# Designing a minibinder for a Bacillota PIN domain-containing protein

How can a small protein cover a surface where greasy side chains lie among charged and polar ones? Burying hydrocarbon is generally favorable, but a polar group stripped of water needs a new partner. That is the problem posed by this site, formed by helices and loops of a PIN domain-containing protein from Bacillota.

All structures and outcomes here come from comparing computer predictions, not from measurement.

Target sequence: MKIYFDMNIYNRVFDDQTQMRIRFESIAIDILFELIEKKKYELVWSFVLEYENSRNPFIERELNIISISTLCNEVIQPNDNIKLIAKDIVMKSNTKDKDALHLASAVYGGCKYFITCDDKFIKTVEKNRNHLKETIKNIKLYNPIDFLRKEMDIDVIE

Starting binder sequence: DDDEERERRIEDFLRSPAGDEFLGQIKDNPKLSDEEKVRRLFPLSMYMFRRVSPDFFLSWLEERLPPDLYRKLLEYIEENIEELLRYYFGV

Predicted structure:
């Protein structure tokens, strides 16, 4: 199963860990990377992530995130289908172009999960899910904490 | 101008102890075979060739990688650079 991480997932572990919400998200993200290293999930990289990271204001973050991205099994390249999906997401949900392009890349790449710390983005997409159904199909959007809570229960049962 | 300053900042980072730690996440990972290390180092190198000079980055790696691993990386780069250029830069 393929997972797409939004850019804020990669950055979160470098953010101020004295804030408990950030710390809990960082712990969840560390667990996700362990599962990916154990081949439980396949992580994908993309042209959108590469561009955004190349503009990272912190050199240490840029380089460490590129190192982390080498865990990815696939790099989603730009193409016209991704652009069409992104335009449709913007039209149907009024999300920002960059956020829509990330989600469109994940959808085009066949990802089952889109993980982001941007809870407002998740809420906006889910509010418009009925209009987006054919565009984003069955992709599931989660905060990293919520992903582990739901998927850890499934793994325990099985 | 801004590109030159960013290049210098990357070089300074790589020369610092943080650079050694950065490389160590792949180089010193006991769970990775040399082949797996090369497959991780290759895309990292391709990225870094665009951010600093290839001569700088290859010299930096040669100073820090075991000689056998460095040689395997260079061989892999030679064998795969045409395919990866098509993949990243569209041909």
């Amino acid at each position: 199963m393929k997972i797409y991480f939004d850019m804020n997932i990669y950055n979160r572990v470098f953010d101020d860990q004295t804030q408990m919400r950030i710390r809990f998200e960082s712990i969840a993200i560390d667990i996700l990377f362990e599962l990916i290293e154990k081949k439980k999930y396949e992580l994908v990289w993309s042209f959108v992530l590469e561009y955004e990271n190349s503009r990272n204001p912190f050199i240490e973050r840029e380089l460490n995130i590129i190192s982390i991205s080498t865990l990815c099994n696939e790099v989603i390249q730009p193409n016209d289908n991704i652009k069409l999906i992104a335009k449709d997401i913007v039209m149907k949900s009024n999300t920002k172009d960059k956020d829509a392009l990330h989600l469109a890349s994940a959808v085009y790449g066949g990802c089952k999960y889109f993980i982001t710390c941007d809870d407002k983005f998740i809420k906006t997409v889910e509010k418009n899910r009925n209009h987006l159904k054919e565009t984003i199909k069955n992709i599931k959007l989660y905060n990293p904490i919520d992903f582990l809570r739901k998927e850890m229960d499934i793994d325990v049962i099985e | 101008d801004d590109d030159e300053e960013r290049e210098r900042r990357i070089e300074d980072f790589l020369r610092s102890p943080a650079g050694d730690e950065f490389l160590g996440q792949i180089k010193d990972n006991p769970k990775l075979s040399d082949e797996e290390k090369v497959r991780r180092l290759f895309p990292l190198s391709m990225y870094m060739f665009r951010r600093v000079s290839p001569d700088f980055f290859l010299s930096w790696l040669e100073e820090r990688l075991p000689p056998d691993l460095y040689r395997k990386l260079l061989e892999y780069i030679e064998e795969n650079i045409e395919e990866l250029l098509r993949y990243y830069f569209g041909v």

Every mutation is in the binder. Each variant is built from and compared with the working design, the best so far.

## p.Phe13Leu, p.Gln25Asn and p.Tyr87Glu

Q: Binder Phe13 rests on target Ile59, Glu60 and Leu63, Gln25 hydrogen-bonds to target Asn64, and Tyr87 touches target Val75. What follows from changing all three?

A: Predicted binding is essentially unchanged, and the starting design stays. Leu13 keeps the same partners, suggesting that a smaller hydrophobe can serve here. Asn25 has no stable contact, and Glu87 only grazes target Gln77.

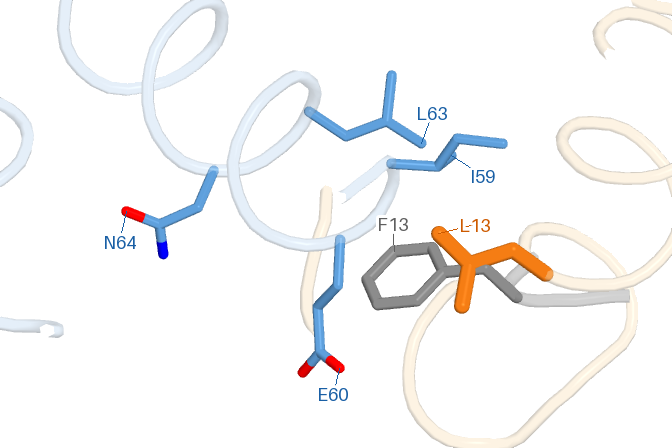
The p.Phe13Leu site, with the old side chain gray, the new one orange, and target Ile59, Glu60, Leu63 and Asn64 blue. Each close-up shows one of several predicted models, with close polar atoms joined by dashes; the discussion ignores those that don't recur across predictions.

## p.Pro43Phe

Q: Pro43, in binder helix 3, lies against target Thr70. What does phenylalanine do here?

A: It is predicted to improve binding and joins the working design. Phe43 keeps target Thr70 and adds Trp45, Ser69, Cys72 and Val75, while binder Arg39 gains hydrogen bonds to the target backbone. The ring probably fills space that proline left open, and removing proline may also steady the helix.

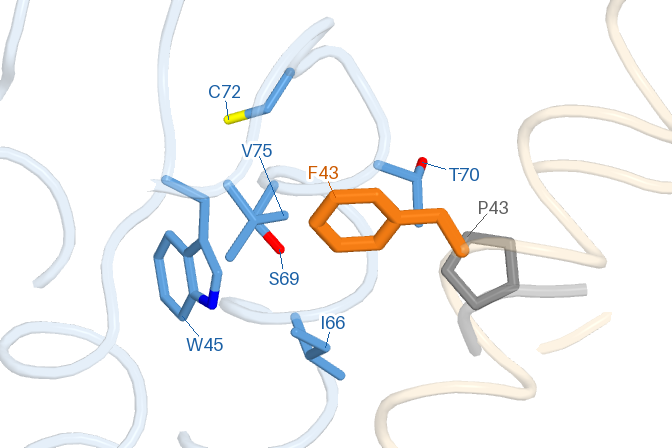
Mutation p.Pro43Phe beside target Trp45, Ser69, Thr70, Cys72 and Val75.

## p.Glu36Pro, p.Phe43Trp and p.Arg51Trp

Q: Along binder helix 3, Glu36 grazes target Lys39, Phe43 covers the patch around target Val75, and Arg51 forms salt bridges with target Glu50 and Glu62. How do a proline and two tryptophans fare?

A: Predicted binding is greatly reduced, and no reliable bound structure emerges. Helix distortion, crowding or lost charge pairing could each contribute.

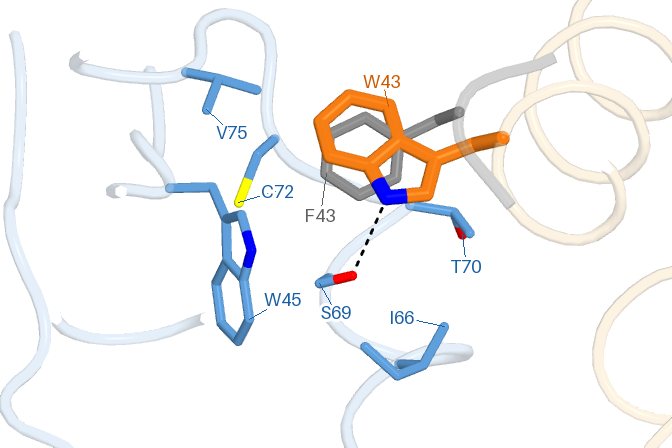
Mutation p.Phe43Trp with target Trp45, Thr70, Cys72 and Val75.

## p.Arg51Met

Q: Binder Arg51 pairs with target Glu50 and Glu62. What happens when it alone changes, to methionine?

A: Predicted affinity falls sharply, and the binder's placement becomes uncertain. Methionine is long and flexible but neutral, so these glutamates probably need arginine's charge and hydrogen bonds.

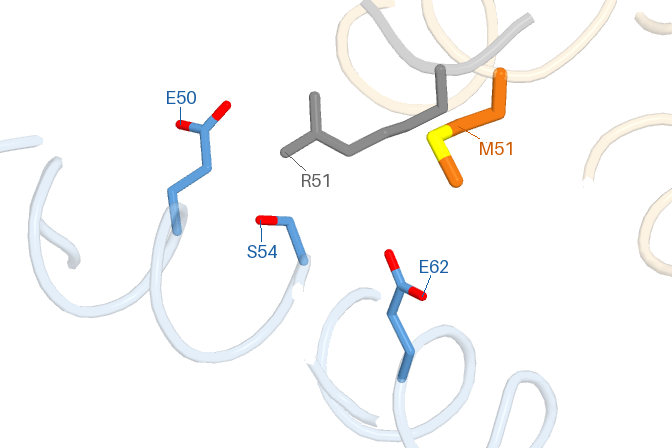
Mutation p.Arg51Met near target Glu50, Ser54 and Glu62.

## p.Met48Lys

Q: Met48, in binder helix 3, leans on target Leu63. How does lysine compare?

A: The mutation is computed to be highly unfavorable, leaving no trustworthy arrangement to inspect. A likely cause is the cost of burying a charge against leucine.

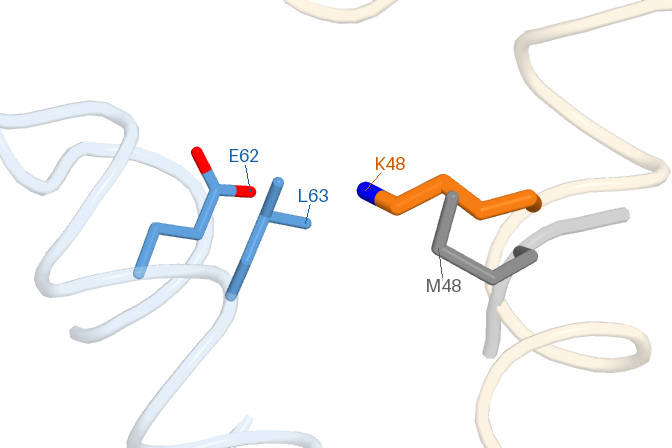
Mutation p.Met48Lys beside target Glu62 and Leu63.

## p.Arg9Lys, p.Ile10Leu and p.Arg40Met

Q: Binder Arg9 and Ile10, in helix 1, touch target Ile59, and Arg9 hydrogen-bonds to the backbone of target Pro57. Binder Arg40 lies on target Thr70 and Leu71. What do these replacements bring?

A: Together they are predicted to impair binding. Leu10 adds target Leu63, but Lys9 loses the backbone bond and Met40 loses target Leu71. The losses may outweigh the gain, though no mutation can be singled out.

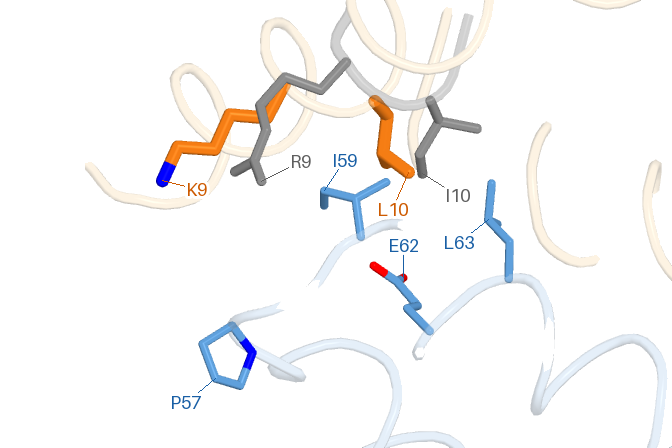
Mutations p.Ile10Leu and p.Arg9Lys with target Pro57, Ile59, Glu62 and Leu63.

## p.Phe13Ile, p.Met48Ile and p.Arg50Asn

Q: Binder Phe13 and Met48 meet the surface around target Leu63, and Arg50 forms a salt bridge with target Glu50. What is the effect of two isoleucines and an asparagine?

A: Predicted affinity falls steeply, with no dependable model of the complex. Isoleucine branches close to the backbone and may fit poorly, while asparagine lacks the charge for a salt bridge. These possibilities cannot be separated here.

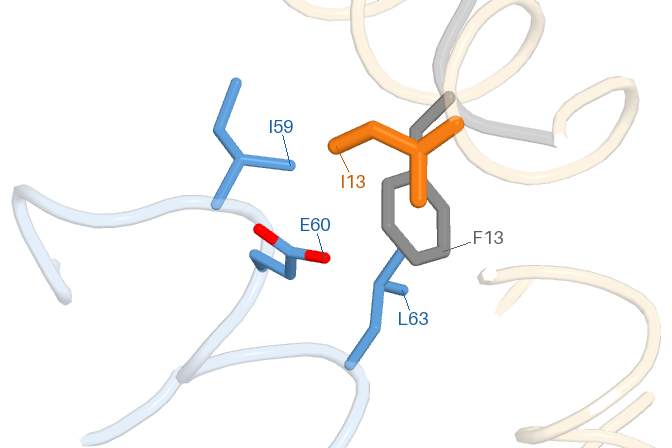
Mutation p.Phe13Ile against target Ile59, Glu60 and Leu63.

## p.Tyr87Phe

Q: In the working design, Tyr87 of helix 5 hydrogen-bonds to target Glu50. What does removing its hydroxyl do?

A: Predicted binding is about the same, so tyrosine stays. Phe87 only brushes target Glu50 and Gln77. The hydrogen bond seems dispensable, or shifts elsewhere make up for it.

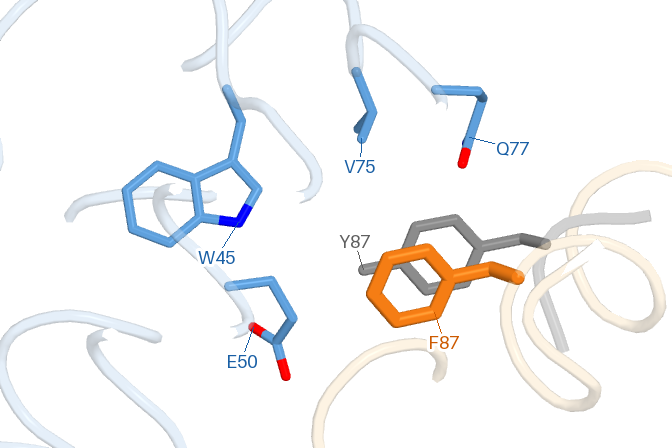
Mutation p.Tyr87Phe near target Trp45, Glu50, Val75 and Gln77.

## p.Arg51Tyr

Q: Binder Arg51 bridges target Glu50 and Glu62. What if tyrosine takes its place?

A: This is predicted to impair binding severely, and the docking is uncertain. Tyrosine can donate a hydrogen bond but is neutral like methionine, again suggesting a need for charge.

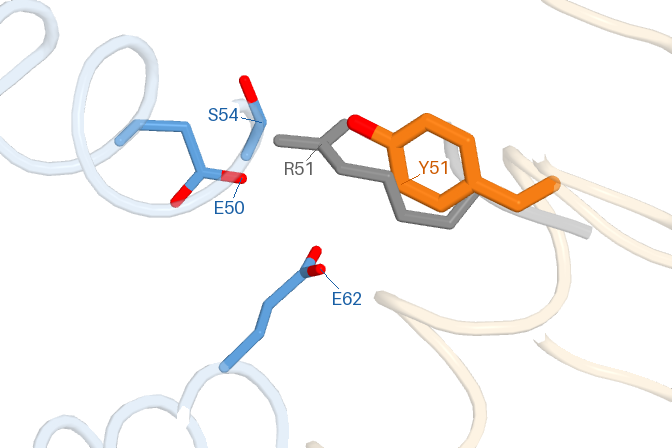
Mutation p.Arg51Tyr with target Glu50, Ser54 and Glu62.

## p.Ile26Ser, p.Tyr47Ser and p.Arg51His

Q: Binder Ile26 skims target Thr70. Binder Tyr47 touches target Glu50, Glu62 and Ile66 and hydrogen-bonds to Asn53 and Glu62, while binder Arg51 pairs with both glutamates. How do smaller polar residues perform?

A: The combination is computed to be strongly unfavorable, and its contacts cannot be read reliably. Short, mostly neutral histidine might be enough to explain this, though the serines also remove packing surface.

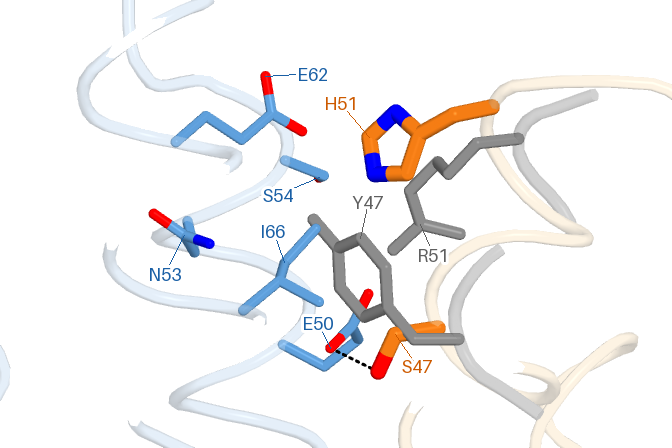
Mutations p.Tyr47Ser and p.Arg51His among target Glu50, Asn53, Glu62 and Ile66.

## p.Asp3Asn

Q: Asp3, early in binder helix 1, makes marginal contact with target Arg55. Does neutralizing it matter?

A: Predicted affinity holds roughly steady, and the mutation is not kept. Asn3 has no lasting target contact, consistent with a peripheral position.

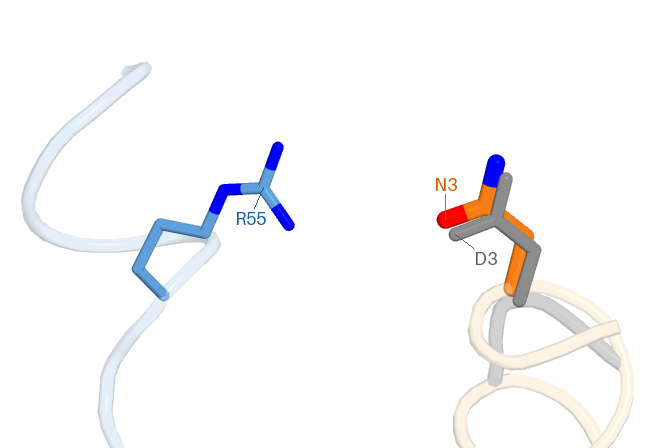
Mutation p.Asp3Asn near target Arg55.

## p.Glu36Arg

Q: Binder Glu36 just reaches target Lys39. What comes of reversing its charge?

A: Predicted binding is reduced. Arg36 finds no stable partner, and binder Gln25 and Arg39 lose hydrogen bonds to target Ser67 and Cys72, respectively. Repulsion from the lysine may unsettle this edge of the interface.

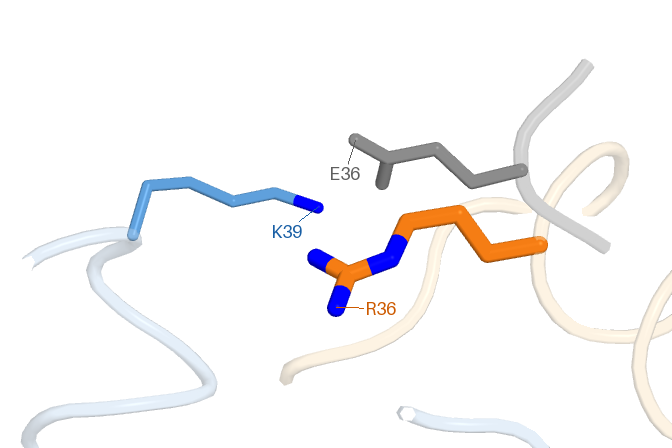
Mutation p.Glu36Arg near target Lys39.

## p.Tyr47Phe

Q: Binder Tyr47, in helix 3, sits against target Glu50, Glu62 and Ile66, hydrogen-bonding to Asn53 and Glu62. What happens without its hydroxyl?

A: Predicted affinity rises greatly, and this becomes the working design. Phe47 keeps target Ile66 but trades the polar partners for Trp45, Ser69 and Val75. Binder Arg40 gains hydrogen bonds to target Thr70 and the Ser67 backbone, while binder Phe43 gives up target Trp45. With no hydroxyl to satisfy, the ring apparently settles into greasier surroundings that suit it better.

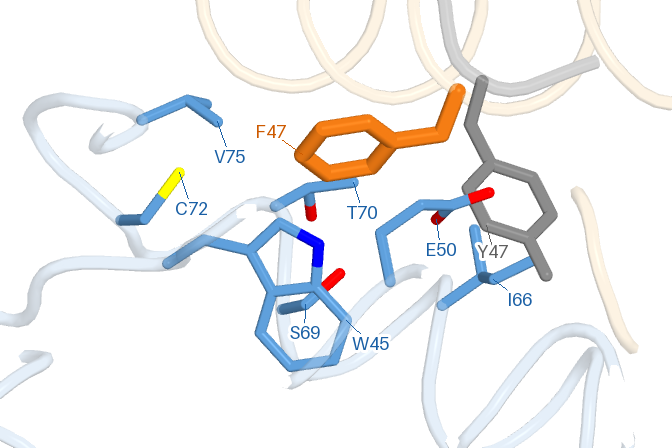
Mutation p.Tyr47Phe with target Trp45, Glu50, Ile66, Ser69 and Val75.

## p.Phe22Ile

Q: Phe22, in binder helix 2, contacts target Leu63 and Ser67. How does isoleucine fare?

A: Predicted binding is effectively unchanged, and the working design stands. Ile22 touches target Leu63 and Asn64, and binder Phe13 regains target Ile59. An aromatic ring seems unnecessary here.

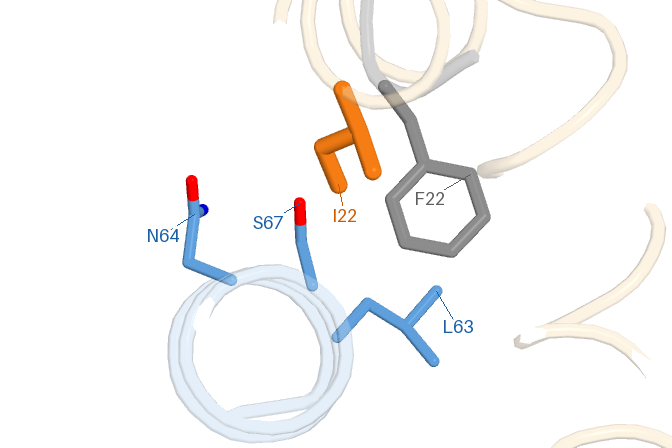
Mutation p.Phe22Ile beside target Leu63, Asn64 and Ser67.

## p.Lys31Arg

Q: Lys31, in a binder loop, has no persistent target contact. What does arginine change?

A: The mutation is computed to be about neutral and is left behind. Arg31 does form a salt bridge with target Glu37, but an exposed pair may barely repay its cost in lost hydration and mobility.

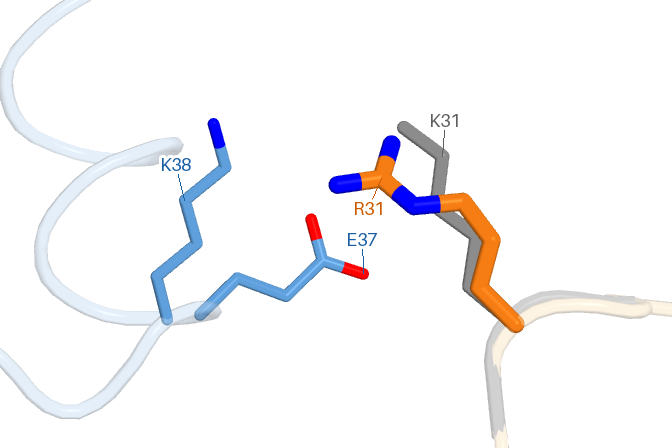
Mutation p.Lys31Arg near target Glu37 and Lys38.

## p.Phe22Ile, p.Val38Ala and p.Arg50Lys

Q: Binder Phe22 touches target Leu63 and Ser67. In binder helix 3, Val38 has no stable target contact and Arg50 now only grazes target Glu50. What do these mutations do together?

A: Predicted binding is improved, and all three are carried forward. Ile22 meets target Leu63 and Asn64, Ala38 still lacks a partner, and Lys50 skims target Glu50. Binder Phe13 gains target Ile59, and binder Phe47 gains target Cys72. Since p.Phe22Ile alone is neutral, the other mutations or the combination probably matter, but the contacts do not explain how.

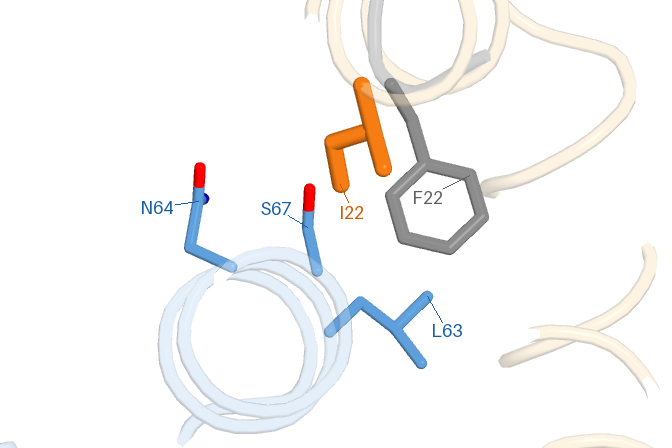
Mutation p.Phe22Ile in this variant, with target Leu63, Asn64 and Ser67.

## What this target wants

The best design overall carries p.Phe22Ile, p.Val38Ala, p.Pro43Phe, p.Tyr47Phe and p.Arg50Lys. Its predicted binding is greatly improved over the start, and its interface is modelled with confidence.

Final binder sequence: DDDEERERRIEDFLRSPAGDEILGQIKDNPKLSDEEKARRLFFLSMFMFKRVSPDFFLSWLEERLPPDLYRKLLEYIEENIEELLRYYFGV

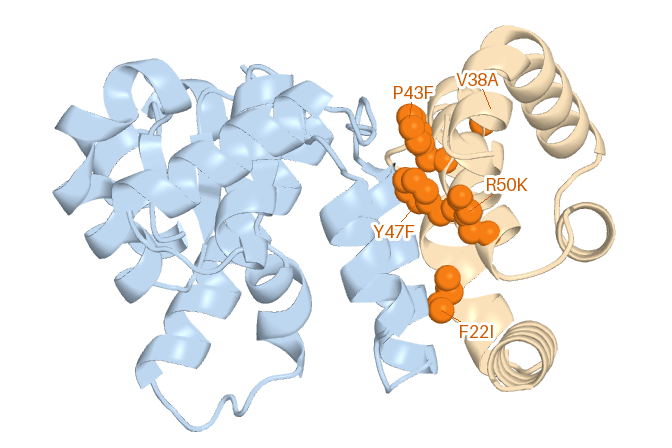
The whole final complex, with the target pale blue, the binder pale orange, and side chains that differ from the start as orange spheres.

The predictions favor an interface centered on binder helix 3. Phenylalanines at positions 43 and 47 cover the patch around target Trp45, Ile66, Cys72 and Val75, with Phe47 preferred over a hydrogen-bonding tyrosine. Binder Arg51 pairs with target Glu50 and Glu62, and no replacement tried is tolerated.

Around target Ile59 and Leu63, the models favor binder Met48, supported by hydrophobic residues at positions 10, 13 and 22. Binder Arg6, Arg39 and Arg40 add hydrogen bonds to the target backbone, though none is tested alone. Binder positions 3, 31 and 87 accept the changes tried.

The predictions disfavor a neutral side chain at binder position 51, lysine at 48 against the target's leucine, and arginine at 36 near the target's lysine.